# Mutating a minibinder against a Cytophagales four helix bundle protein

The target was a four helix bundle protein from Cytophagales, possibly one domain of a larger chain. Its binding site lay across helices, where hydrophobic side chains mixed with polar and charged ones.

Target sequence: MPNYSNLQEKAINFAIQIKDLNHLLKFKKEFVIADQIFRSSTSVGANIWEAKYSESRNDLIHKYAISLKEINETLFWLDLLFKSQVISLEQYQILFEKGEEILKILITIIKKLKGI

Starting minibinder: MKDKKRDYSREEFLDLRRKYLDFLLENGLDISWRELVKRFMEKYGVSDDDFFSFQLEFFKERI

Backbone model:
């Protein structure tokens, strides 16, 4: 079983690391991607936080599904930034590993809630 | 929808979106995200160009 108590902390720390990356992206004038990846990464944590206050099992699944979609988008942007040589292999590997960890925790939670 | 190398109808786009989400849940624990994306594209015949556009529209589409 994944450690649910750490998921919110992981999401917040991940968003902070993306915020630090945004300094580089803005310096390189990648304003559109910077805005997009910042929005998606912060939305991951926001929906995880809101899941605590879900009014039903279906609402809980919905909130985690939103976080899943947002972490998938964040991984997409990281992959694009690396393949377009905007970020280094080292920056990519660190951030991607943390993002994949969150993705897999969310998958595990959603599958458990859906009984699959 | 936005950047059309292939003209997906809205119904086709939503169907492919559902299949992608199902694919993530079914396979995402077993393989890396990059390998998962590669296998999804192969299984559903999605080109690299179509997938890039699909992902962009996927994140912007409200359900």
């Amino acid at each position: 079983m994944p450690n649910y108590s750490n998921l919110q902390e992981k999401a917040i720390n991940f968003a902070i690391q993306i915020k630090d990356l945004n300094h580089l992206l803005k310096f390189k004038k990648e304003f559109v991607i910077a805005d997009q990846i910042f929005r998606s990464s912060t939305s991951v944590g926001a929906n995880i936080w809101e899941a605590k206050y879900s009014e039903s099992r279906n609402d809980l699944i919905h909130k985690y599904a939103i976080s899943l979609k947002e972490i998938n988008e964040t991984l997409f942007w990281l992959d694009l930034l690396f393949k377009s040589q905007v970020i280094s292999l080292e920056q990519y590997q660190i951030l991607f590993e943390k993002g994949e960890e969150i993705l897999k925790i969310l998958i595990t939670i959603i599958k458990k809630l859906k009984g699959i | 929808m936005k950047d059309k190398k292939r003209d997906y109808s809205r119904e086709e786009f939503l169907d492919l979106r559902r299949k992608y989400l199902d694919f993530l849940l079914e396979n995402g624990l077993d393989i890396s995200w990059r390998e998962l994306v590669k296998r999804f594209m192969e299984k559903y015949g999605v080109s690299d160009d179509d997938f890039f556009s699909f992902q962009l529209e996927f994140f912007k589409e409200r359900i």

All structures and binding outcomes here were predictions, with no measurements behind them. Each design was made from the best one so far, called the baseline, and compared with it.

## F58L

The F58L variant was predicted to keep the baseline's affinity and was not adopted. In binder helix 3, F58 had packed against target K69, whereas leucine only grazed target N72. The ring seemed dispensable.

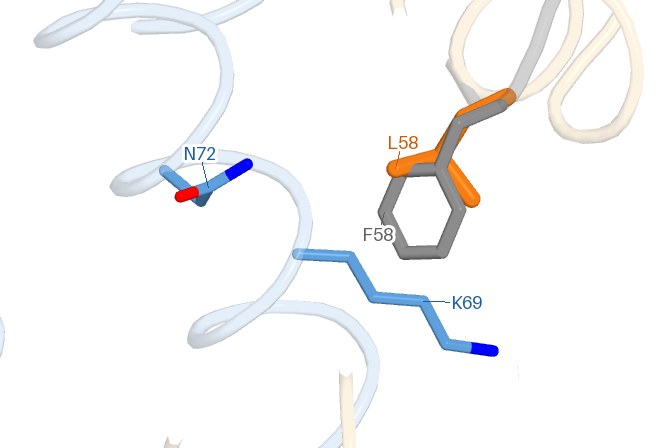
F58L near target K69 and N72, with the old side chain gray, the new one orange and target residues blue. Each close-up shows one of several predicted models, with close polar atoms joined by dashes; the text follows the consensus of the predictions, so the two can differ.

## R34A/L56Y/F58L/F59L

With these mutations, the baseline remained by far the better predicted binder. Alanine in helix 2 removed R34's salt bridge to target D79. In helix 3, positions 56 and 58 lost steady contact, and L59 held target E73 but not N72 or F76. The losses may have added up, though none could be blamed individually.

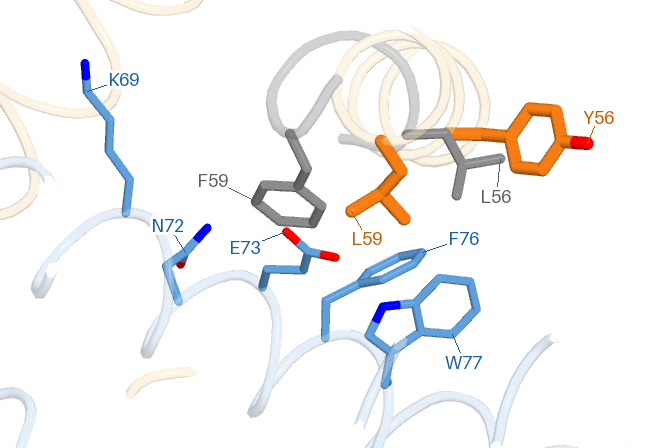
F59L and L56Y near target K69, N72, E73, F76 and W77.

## W33Y

In silico, W33Y left affinity about unchanged, so tryptophan stayed. Tyrosine at this helix 2 position preserved hydrogen bonds to target N72 and E100 and packing against L75, F96 and L103, while losing F76 and D79. A smaller aromatic with a hydrogen bond donor apparently sufficed.

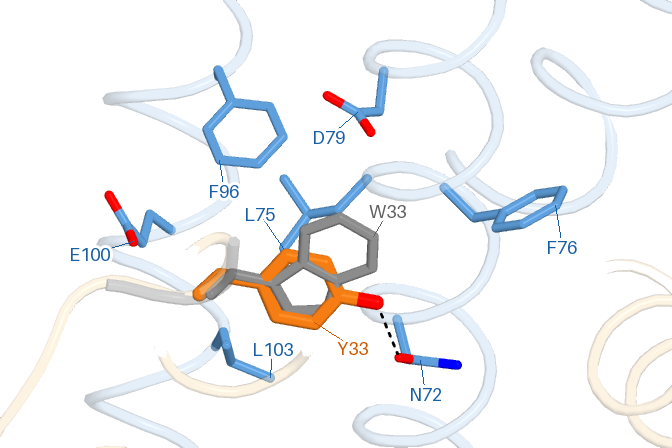
W33Y among target N72, L75, F76, D79, F96, E100 and L103.

## Q55L

The Q55L variant's computed affinity stayed roughly level with the baseline, which was retained. Leucine in helix 3 gave up glutamine's hydrogen bond to target N72 but still rested against target F76, suggesting that this bond contributed little overall.

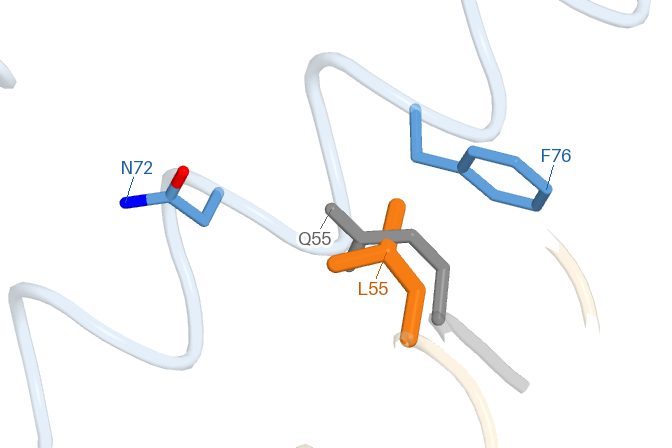
Q55L beside target N72 and F76.

## G28S/R34K/L56R/F59Y

Adding these mutations made predicted binding far weaker, and they were discarded. Loop residue G28 had only brushed the target, while R34 had paired with target D79, and L56 and F59 had covered target W77 and F76. Arginine may have suited that aromatic patch poorly, but the variant could not be placed reliably, so the cause stayed open.

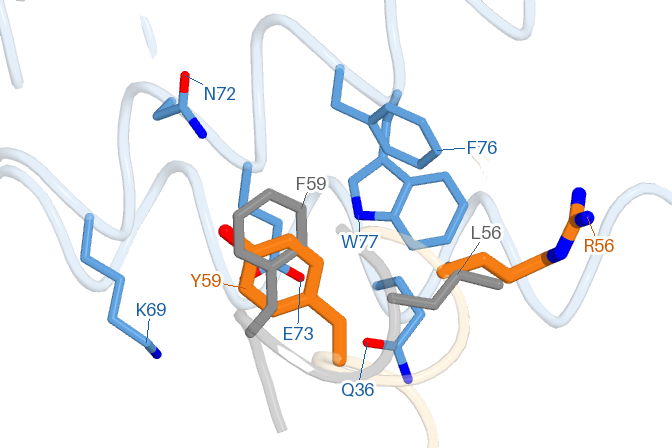
F59Y and L56R with target residues including E73, F76 and W77.

## I31D

The I31D variant was predicted to lose affinity and was dropped. Both side chains at this loop position merely grazed target K104, although binder W33 lost its packing against target L103. A charge replacing a hydrophobic group may have unsettled the loop leading into helix 2.

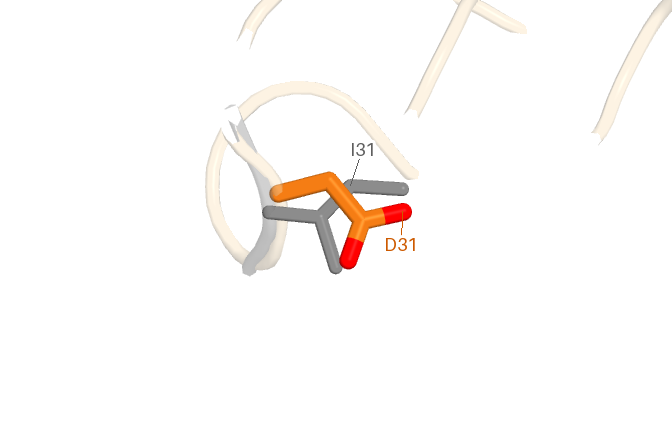
I31D, with no target residue near enough to be drawn.

## F59L

With F59L alone, the design about matched the baseline in predicted binding and was not kept. Leucine stayed against target E73 and exchanged N72 and F76 for W77. Binder R62 also formed a salt bridge with target E73, perhaps offsetting the missing ring.

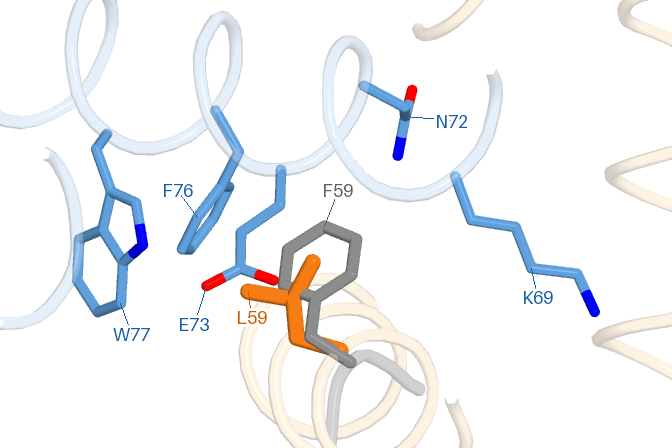
F59L near target K69, N72, E73, F76 and W77.

## L21F

In silico, L21F raised affinity, and this design became the baseline. Leucine in helix 1 had packed against target K69, and phenylalanine reached N72 as well. Binder L24 gained target L103 and I107, and binder L25 traded target K114 for L68. The larger ring probably seated helix 1 better, outweighing contacts lost by binder Q55 and F58.

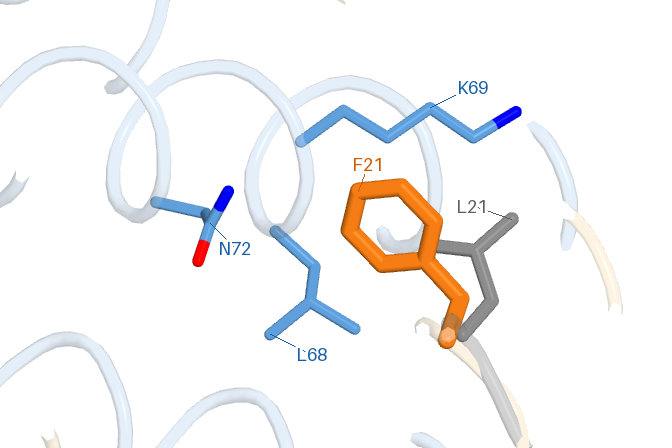
L21F beside target L68, K69 and N72.

## F52D

The F52D variant's modelled affinity stayed about level with the new baseline, so F52 remained. Phenylalanine in helix 3 had touched target F76 and L80, and aspartate kept only F76. Tolerance of a charge suggested a partly exposed position.

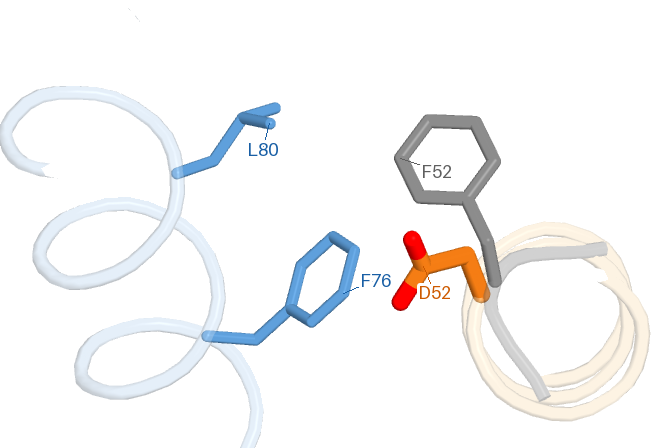
F52D beside target F76 and L80.

## D7E/R17K/L24M/R62P

Adding these mutations made no clear difference to predicted binding, and none was kept. Position 7 had no steady target contact, and K17 avoided R17's closeness to the likewise positive target K69. M24 swapped target L103 and I107 for N72. Proline removed R62's salt bridges to target E70 and E73, but also its proximity to target R39, so gains and losses may have cancelled.

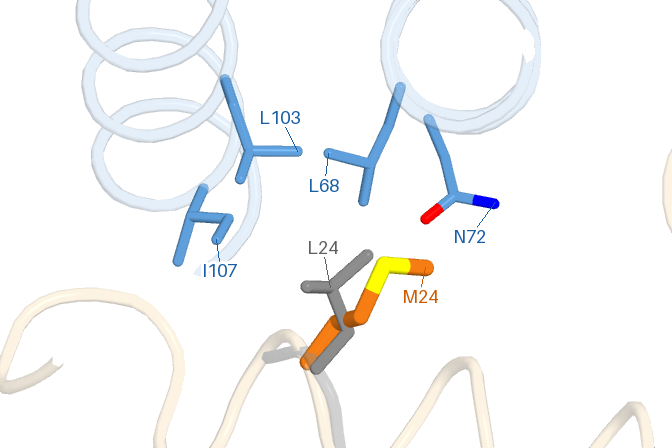
L24M among target L68, N72, L103 and I107.

## Y20L/L24R/F52V/I63F

This variant was predicted to lose a great deal of affinity and was rejected. No trustworthy complex emerged, leaving only the old contacts as clues. Leucine could not reproduce Y20's hydrogen bond to target N72, and arginine put a charge where L24 had met hydrophobic target L68, L103 and I107. F52V shrank a side chain facing target F76, while I63 had made no lasting contact.

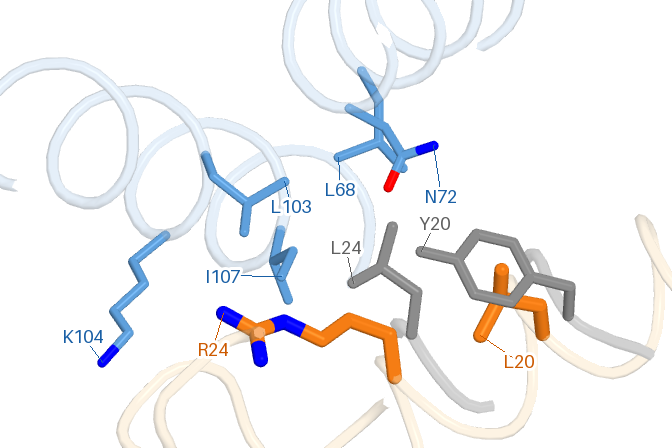
L24R and Y20L laid onto the baseline's pose, near target L68, N72, L103, K104 and I107.

## L24M

With L24M alone, predicted binding about matched the baseline, which stood. Methionine in helix 1 kept target L68 and again exchanged L103 and I107 for N72. The flexible side chain seemed to redistribute packing without improving it.

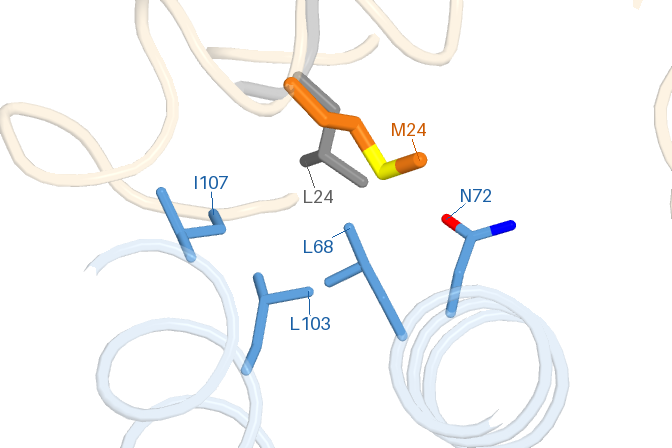
L24M near target L68, N72, L103 and I107.

## L29M/R34E/L56I/F59W

In silico, these mutations lowered affinity and were set aside. M29 preserved the loop's packing against target K104 and I107, but I56 and W59 both lost target F76. Glutamate removed R34's salt bridge to target D79 and hydrogen bond to target Y92. Repulsion from D79 or poorer coverage of F76 could have been responsible.

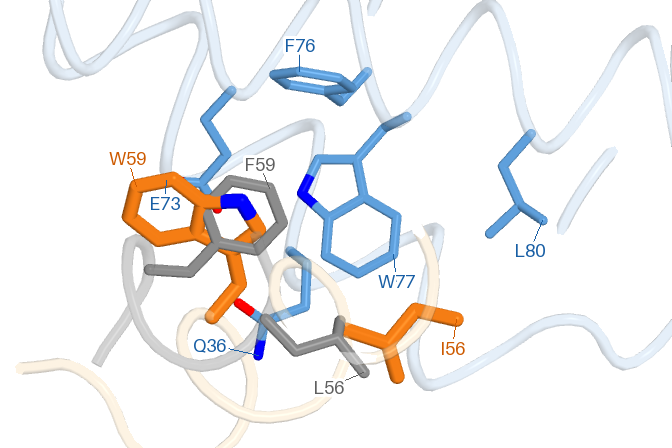
F59W and L56I near target E73, F76, W77 and L80.

## R18A/L24M/R34N/F59S

This variant's computed affinity rose above the baseline, and all four mutations were carried forward. M24 now reached target N72 while retaining L68, L103 and I107. N34 kept the hydrogen bond to target Y92, shedding both the D79 salt bridge and a like-charge encounter with target K83. S59 replaced aromatic packing with a hydrogen bond to target E73, and position 18 stayed off the interface. Since L24M alone had been neutral, the gain presumably involved its companions.

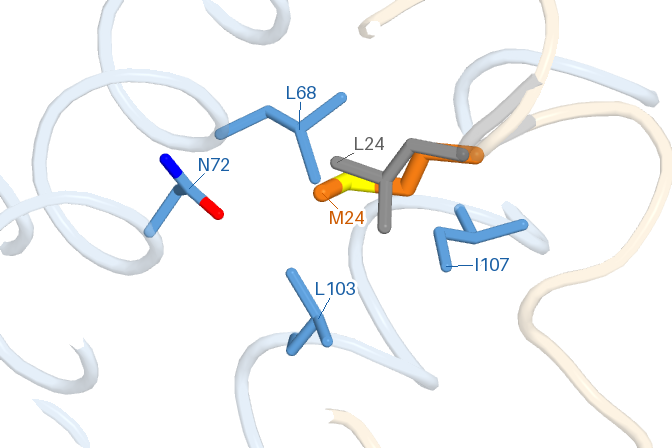
L24M with target L68, N72, L103 and I107.

## Q55R

Adding Q55R made predicted binding weaker, so glutamine stayed. Arginine lay against target N72 and F76 without glutamine's hydrogen bond to N72. Leucine had forfeited that bond harmlessly, so bulk or charge was the likelier problem. Consistent with crowding, binder F21 lost target N72, and binder M24 lost target L103 and I107.

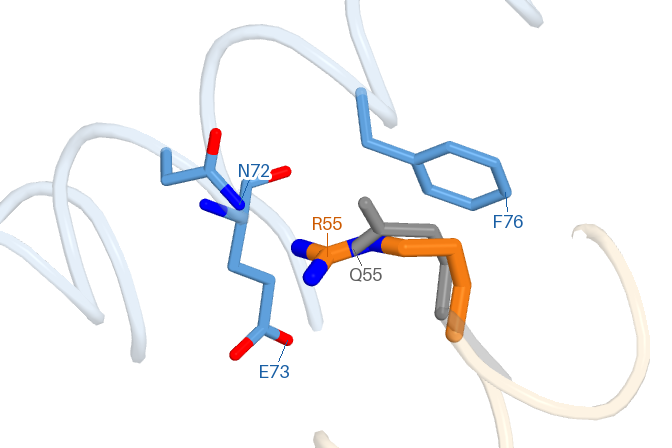
Q55R beside target N72, E73 and F76.

## F58L on the current baseline

The F58L variant was predicted to gain affinity and became the baseline. Here F58 had only skimmed target N72, whereas L58 made a backbone hydrogen bond to target K69, and binder S59 gained packing against target E73. The smaller side chain may have let helix 3 settle closer. The same mutation had been neutral in the starting design, so its value evidently depended on its surroundings.

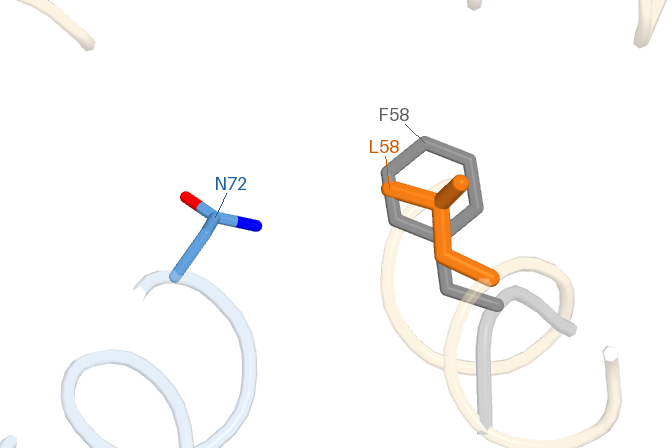
F58L beside target N72.

## S59F

With S59F, the design roughly equalled the baseline in predicted binding, and serine was retained. The restored ring added target F76 and W77 to the E73 contact, but binder F21, M24 and F52 each lost some packing, possibly cancelling the benefit.

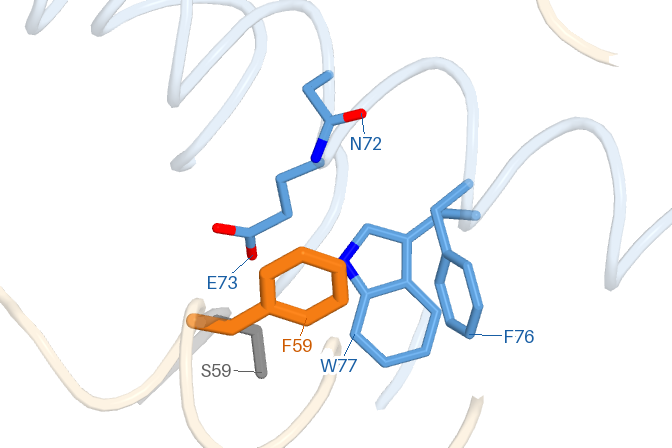
S59F near target N72, E73, F76 and W77.

## R62E

In silico, R62E did not appreciably alter affinity and was not adopted. Arginine in the terminal loop had packed against target R39, close to its positive charge and that of target K69. Glutamate made no stable contact, so reversing the charge produced no salt bridge.

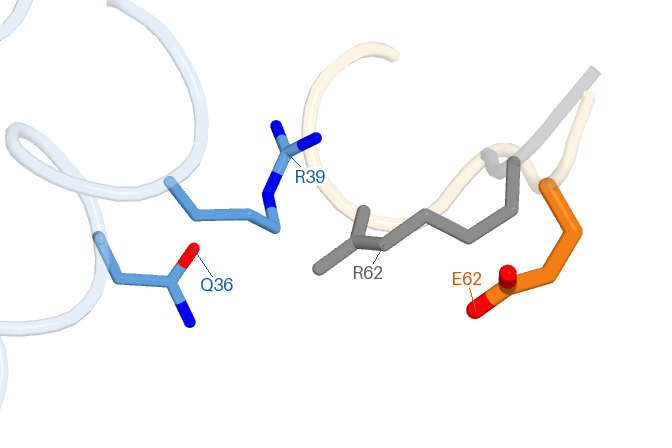
R62E near target Q36 and R39.

## S59H

The S59H variant's modelled affinity sank below the baseline, which was kept. Histidine packed against target E73 as serine had, and binder R62 even gained a salt bridge to that residue. The contacts did not explain the decline.

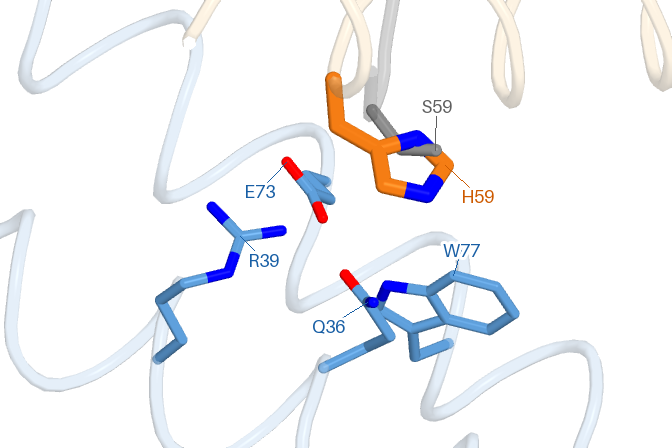
S59H near target Q36, R39, E73 and W77.

## The resulting design

The best design carried R18A/L21F/L24M/R34N/F58L/F59S and was predicted to bind far better than the starting minibinder.

Final sequence: MKDKKRDYSREEFLDLRAKYFDFMLENGLDISWNELVKRFMEKYGVSDDDFFSFQLELSKERI

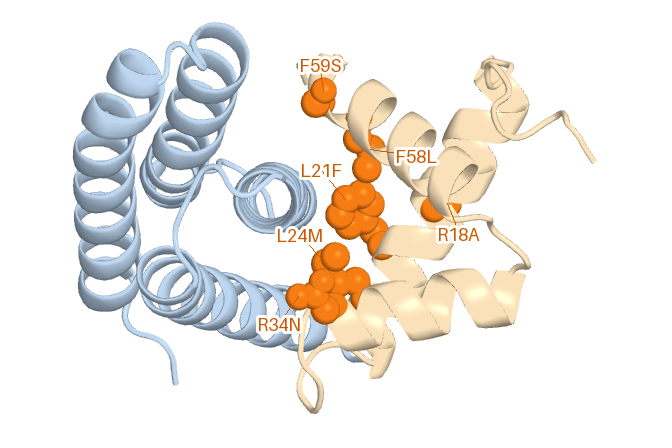
The final complex, with the target pale blue, the binder pale orange and side chains that differ from the start as orange spheres.

## What this target wants from a binder

The predictions favored hydrophobic packing from helix 1: phenylalanine at binder position 21 against target K69 and N72, and methionine or leucine at 24 against target L68, L103 and I107. Binder L25 and L29 extended this surface. Target N72 was a polar hub, hydrogen bonding with binder Y20, W33 and Q55, although Y20 was never changed alone. Position 33 contacted the target broadly and accepted tryptophan or tyrosine.

In helix 3, the predictions favored leucine at 58 once the other mutations were present, with glutamine or leucine tolerated at 55 and serine or phenylalanine at 59. Binder L56 covered target W77, and neutral N34 in helix 2 reached target Y92 without needing a salt bridge. Positions 52 and 62 were permissive.

The clearest choices to avoid were aspartate at 31, arginine at 55 and histidine at 59. Arginine at 24 or 56 and glutamate at 34 also looked unfavorable, but were seen only in combinations.